Designing a nanobody against an Actinomycetota integration host factor-like protein

A histidine, able both to hydrogen bond and to pack with its flat ring, sat amid the largely nonpolar helical site addressed by this nanobody. The target was an integration host factor-like helix-two turn-helix domain-containing protein from Actinomycetota.

Target sequence: MEVPPLTPEQRLAALDKAAETRRRRAELLQQLKSGQLHLSEVLAQRDDPVIARTRASVLLRALPGIGEAKAARAMADIGIAPSRRVRGLGVHQTAALIALFG

Starting nanobody: EVQLQESGGGLVQAGGSLRLSCAASGSSSSIESAGWYRQAPGKQREVVAVILDGTFKAYVDSVKGRFTISRDNAKNTVYLQMNSLKPEDTAVYYCNVTFLDRPDYNEWGKGTLVTVSS

The predicted pose of the binder on its target:
Amino acid sequence: MEVPPLTPEQRLAALDKAAETRRRRAELLQQLKSGQLHLSEVLAQRDDPVIARTRASVLLRALPGIGEAKAARAMADIGIAPSRRVRGLGVHQTAALIALFG
Amino acid sequence: EVQLQESGGGLVQAGGSLRLSCAASGSSSSIESAGWYRQAPGKQREVVAVILDGTFKAYVDSVKGRFTISRDNAKNTVYLQMNSLKPEDTAVYYCNVTFLDRPDYNEWGKGTLVTVSS
Repeated sequence: MEVPPLTPEQRLAALDKAAETRRRRAELLQQLKSGQLHLSEVLAQRDDPVIARTRASVLLRALPGIGEAKAARAMADIGIAPSRRVRGLGVHQTAALIALFG
Repeated sequence: EVQLQESGGGLVQAGGSLRLSCAASGSSSSIESAGWYRQAPGKQREVVAVILDGTFKAYVDSVKGRFTISRDNAKNTVYLQMNSLKPEDTAVYYCNVTFLDRPDYNEWGKGTLVTVSS
């Protein structure tokens, strides 16, 4: 092993950070689902690492009334790869998503 | 160096029409995607219409059926046809374009004012 194994404390801290990230993302998605948060507001916060690393498809599917098929079709029309994360969206791709979904 | 120049704005009565143009000078590459954006006094700049590679177009709900985005790649020019104008369309309109082989280009035009009187 080129790098020493993590200490128990380091391992626990890494697991805790991952759990926090999942918790924050779940909260974000629930706010989108409920309509408390709009897609445009989420995309305006793309400097947030949780948002930046989230897949565009995941955000779209969280919106009210938007399922897998609608999300996939919109992404294909815009030219967004299925695995694309928010940080990888172009300026006009972002604008297209906002125009379509608000 | 690529520069964008918007034109076609002006004062128009509600119900009237304007055609905005955005000419990209200094580029040897075709436009990949483009967008028209607007900023009303005291508000943030917001999307109006985008045209992406190929023929895909998207519009904000408030302009659907009234505005049409188009482009002429031979002239490196993007257009916004605005029909049935309303006072709430009053804003400075900006274009932004991207090019297939210029991923570092991210300039805005200087804007063209559209004023719609009732």

All structures and changes in binding were computed, not measured. Numbering ran sequentially along each chain, without an antibody scheme. Every swap was made in the nanobody, and each round was compared with the parent sequence, the best design up to then.

Round 1 tried S33V+A34P+G35L+L52F. In CDR1, S33 hydrogen bonded to target H92, which A34 and G35 grazed, while L52 in CDR2 lay against target I78 and H92. Predicted affinity fell sharply. No reliable pose emerged; the added bulk may have crowded the histidine, but no single swap could be blamed.

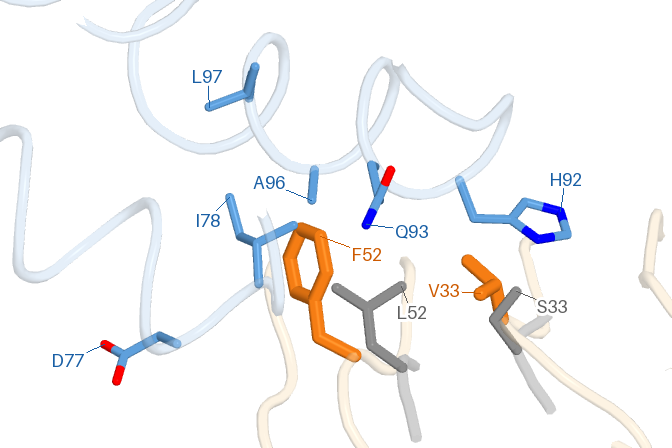
L52F and S33V overlaid on the parent's pose near target I78 and H92, with old side chains gray, new ones orange and target residues blue. The close-ups each come from a single predicted structure, whose polar contacts are dashed; the text follows the consensus of the predictions, so the two can differ.

Round 2 made T98V in CDR3, where threonine only brushed target V91 and H92. The swap was predicted to be beneficial and was kept. Valine packed against H92, probably because a methyl in place of the hydroxyl offered the ring a better nonpolar surface at similar size.

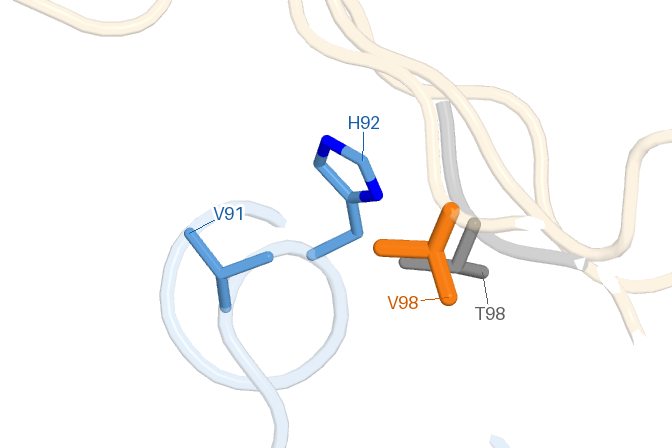
T98V beside target V91 and H92.

Round 3 tested L52M at the leucine touching target I78 and H92. Predicted affinity rose, and M52 joined the parent sequence. Methionine kept those contacts and reached target Q93, plausibly through its longer, flexible chain. Binder Y37 also gained a hydrogen bond to H92, while binder S33 lost its own.

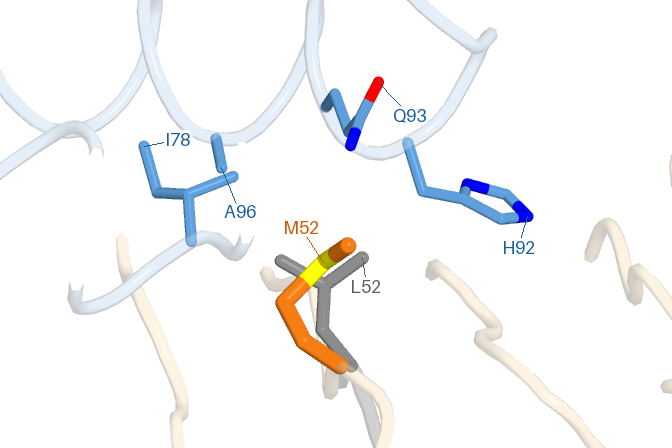
L52M among target I78, H92, Q93 and A96.

Round 4 combined A34I+V50P+F56P+Y59T. In CDR2, V50 rested on target A95 and A96, and F56 on target D77 and I78; A34 and Y59 skimmed target H92 and A99, respectively. The variant was far inferior by the score. It could not be placed confidently, perhaps because prolines distorted the CDR2 backbone.

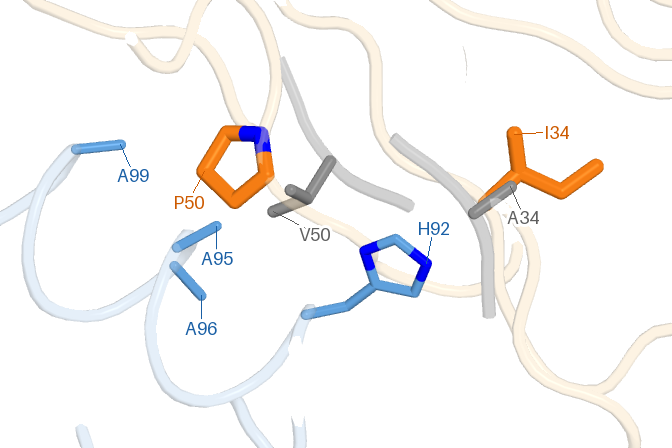
V50P and A34I overlaid on the parent's pose near target H92, A95 and A96.

Round 5 made N106D, changing a CDR3 asparagine that leaned on target V91. This was expected to reduce affinity greatly. The pose became uncertain, leaving no contacts to explain why trading an amide for a similarly shaped carboxylate cost so much.

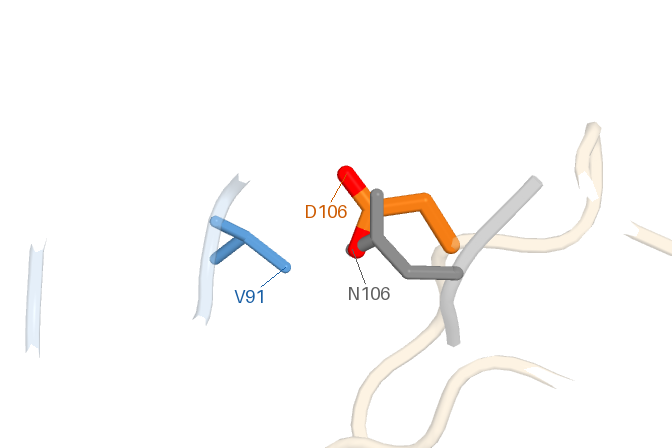
N106D overlaid on the parent's pose beside target V91.

Round 6 tried N96W in CDR3. The asparagine packed against target H92 and hydrogen bonded to it, including through backbone. A much weaker binder was expected. No dependable pose resulted, and the large indole probably could neither fit nor reproduce those bonds.

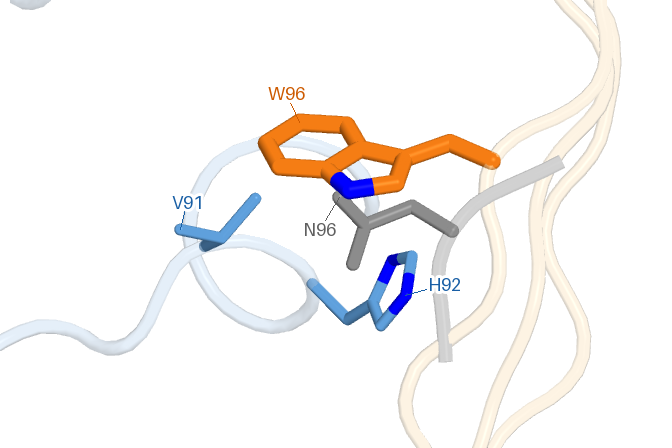
N96W beside target V91 and H92.

Round 7 introduced A34H+V50M+F56N+N106F. A34 grazed target H92, V50 covered target A95 and A96, F56 met target D77 and I78, and N106 touched target V91. Predicted affinity dropped steeply. Without a credible pose, crowding by the larger residues and loss of the F56 ring were only possible causes.

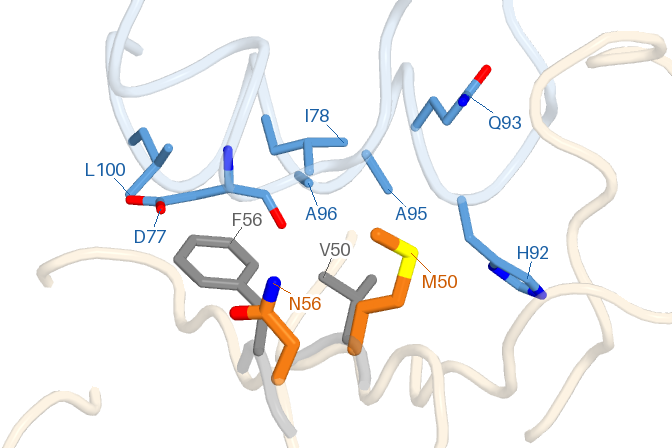
V50M and F56N overlaid on the parent's pose near target D77, I78, A95 and A96.

Round 8 tested S28I+D53P+L100E+N106D, spanning all three CDRs. Of these binder residues, only N106 had a steady contact, with target V91. The set was expected to enhance affinity, and all four swaps were carried forward. D106 still lay against V91, so contacts did not explain the gain. Since N106D alone had scored badly, its companions may have compensated by altering loop shape.

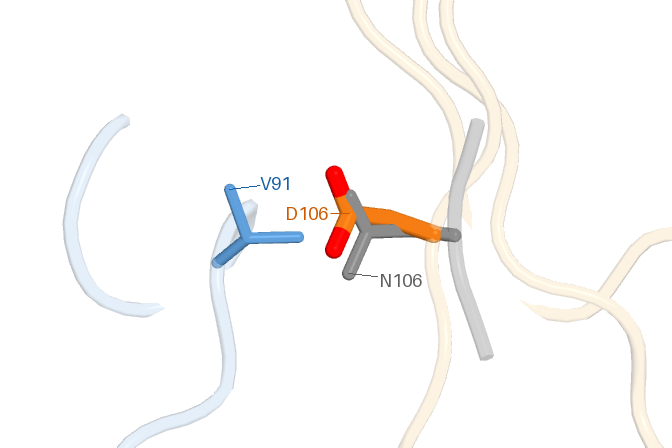
N106D next to target V91.

Round 9 made G35S+F56Y+A58Y+V98I. G35 skimmed target H92 and V98 packed against it; F56 lay on target D77 and I78, and A58 in CDR2 on target A96 and L100. The combination was predicted to be strongly deleterious. No trustworthy pose remained. Every swap added bulk, and tyrosine in place of the small A58 seemed especially likely to clash.

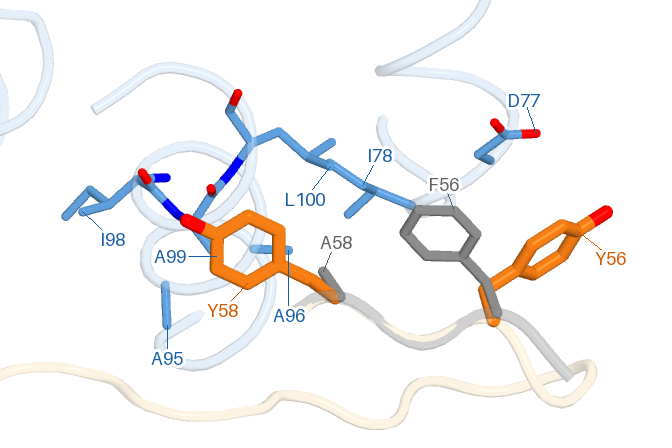
F56Y and A58Y overlaid on the parent's pose near target D77, I78, A96 and L100.

Round 10 brought F56Q+A58V+Y59I+V98A. F56 and A58 covered target D77, I78, A96 and L100 between them, Y59 brushed target A99, and V98 met target H92. By the score, this was far inferior. The binding geometry was unresolved, possibly because nonpolar surface was lost at binder positions 56 and 98.

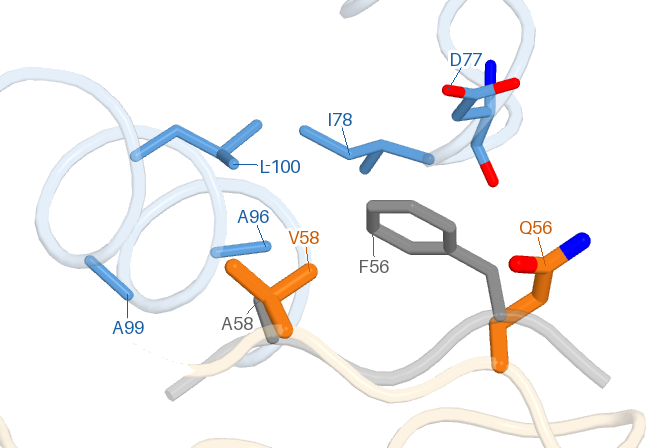
A58V and F56Q near target D77, I78, A96 and L100.

Round 11 tried M52L+N96A+V98P+D106E. M52 touched target I78, H92 and Q93, N96 and V98 engaged H92, and D106 lay on target V91. Predicted affinity fell a long way. L52 no longer reached Q93, binder A96 lost the hydrogen bonds to H92, and binder Y37 stopped packing there. P98 and E106 retained their packing, E106 hydrogen bonded to H92, and binder P103 formed a backbone hydrogen bond with V91. These new bonds apparently could not make up for the losses.

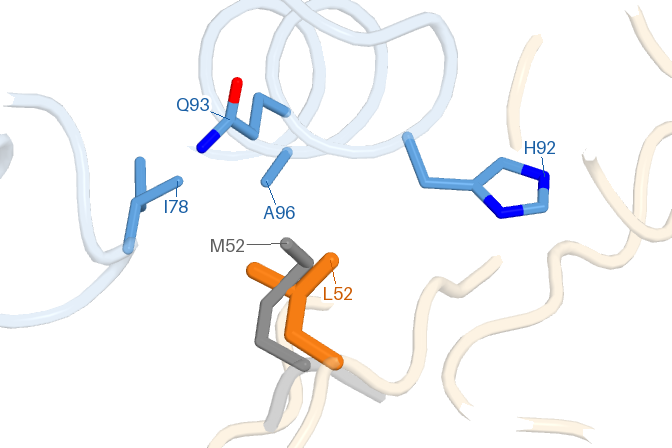
M52L among target I78, H92, Q93 and A96.

Round 12 combined S33G+F56L+Y59K+N96D. S33 and N96 contacted target H92, F56 covered target D77 and I78, and Y59 grazed target A99. The variant was expected to be a far weaker binder. It had no reliable pose; one possible factor was that aspartate lacks asparagine's side-chain hydrogen bond donor and is costly to bury.

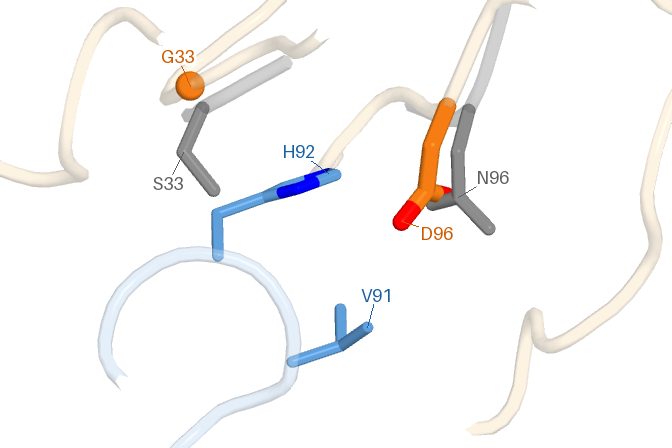
N96D and S33G overlaid on the parent's pose beside target V91 and H92.

Round 13 made F56R alone, replacing the ring on target D77 and I78. The swap was predicted to be highly deleterious. Arginine kept both contacts and reached target G79, but showed no salt bridge to D77. Binder V50 and M52 gained packing, while binder A58, N96 and D106 lost theirs on target L100, H92 and V91, respectively. The phenyl ring probably suited I78 better and helped seat the whole interface.

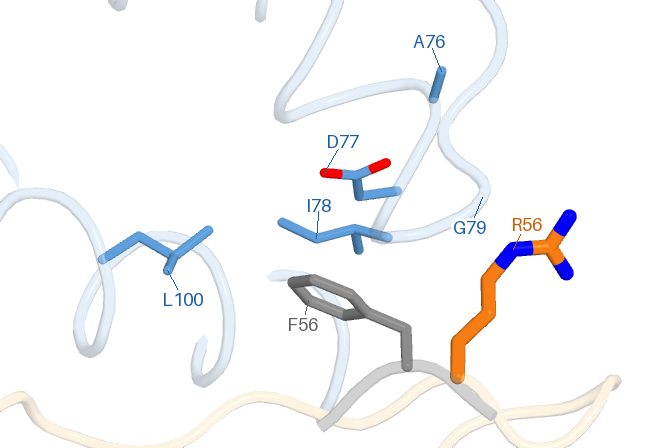
F56R near target D77, I78 and G79.

Round 14 tested S33L at the serine lying against target H92. Predicted affinity plunged. The complex could not be modelled with confidence, suggesting that this spot beside the histidine needed a small or polar side chain.

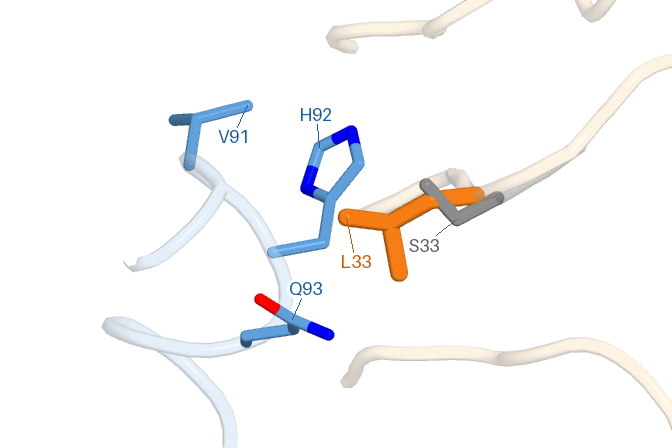
S33L overlaid on the parent's pose near target V91, H92 and Q93.

Round 15 tried Y59I, where tyrosine scarcely reached target A99. The swap was predicted to be neutral and was not kept. Isoleucine stayed equally peripheral, which may explain the tolerance, although binder F56 gained contact with target L100 and binder V60 with target A99.

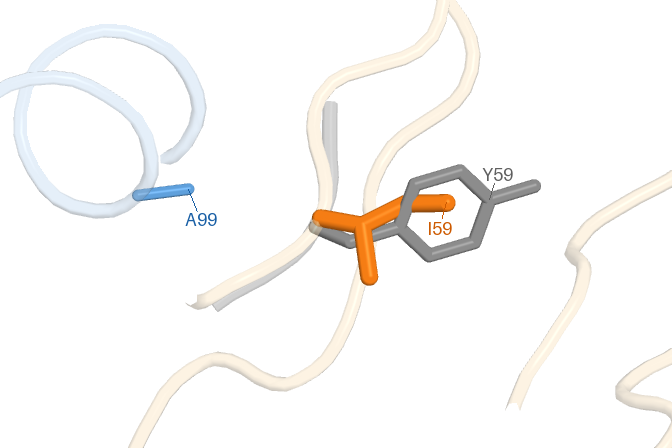
Y59I beside target A99.

Round 16 introduced S33E+G35D+N96R+V98P. All four old residues bordered target H92, with N96 hydrogen bonding to it. The set was expected to reduce affinity severely. No convincing pose was found, plausibly because larger, charged side chains crowded the histidine.

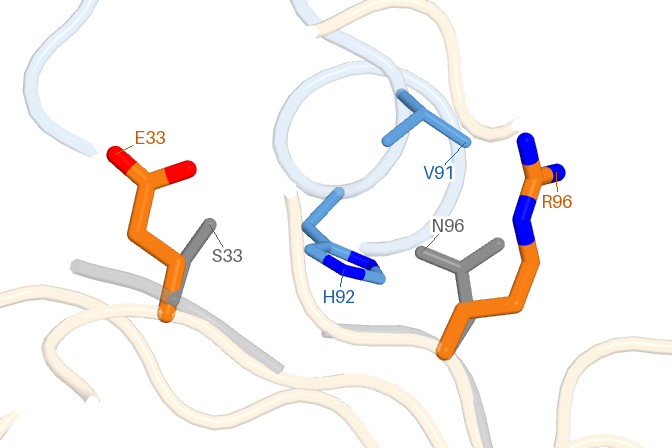
N96R and S33E overlaid on the parent's pose beside target V91 and H92.

Round 17 made E32Y at a CDR1 glutamate with no lasting target contact. The variant was expected to be a stronger binder and became the parent sequence. Tyrosine made no steady contact either, but binder V50 now packed against target H92 and binder V60 against target A99, while binder Y37 and N96 lost their packing on H92. The benefit was presumably indirect, perhaps a shift in CDR1.

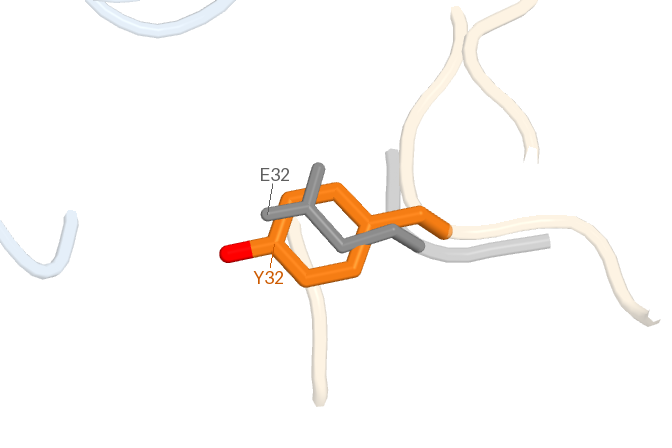
E32Y, with no target residue close enough to be drawn.

The best design carried S28I+E32Y+L52M+D53P+T98V+L100E+N106D. It was far superior to the start by the score, and its interface was predicted with confidence.

Final nanobody: EVQLQESGGGLVQAGGSLRLSCAASGSISSIYSAGWYRQAPGKQREVVAVIMPGTFKAYVDSVKGRFTISRDNAKNTVYLQMNSLKPEDTAVYYCNVVFEDRPDYDEWGKGTLVTVSS

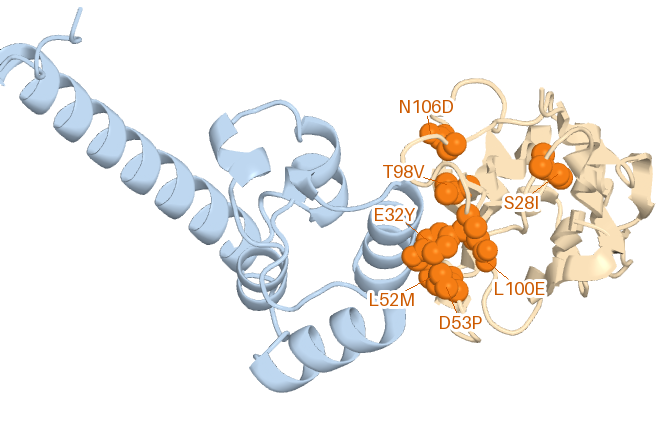
The final complex, with the target pale blue, the binder pale orange and side chains differing from the start as orange spheres.

Overall, the predictions favored a close-fitting pocket for target H92. In the final model, compact binder residues supplied its hydrogen bonds (S33, N96 and the backbone of A34), while V50, M52 and V98 supplied nonpolar packing. Single swaps supported methionine over leucine at binder position 52 and valine over threonine at 98. Around this pocket, the favored design kept aromatic F56 on target D77 and I78, small A58 on target A96 and L100, and framework V47 and V60 over the patch formed by target A95, I98 and A99. Binder D106, on target V91, was favored only alongside other loop swaps.

The predictions argued against bulky side chains at binder positions 33 and 96 and arginine at 56. Less directly, since those swaps came in groups, they also argued against charges at binder positions 33, 35 and 96, prolines at contact positions, and any replacement of F56 or enlargement of A58.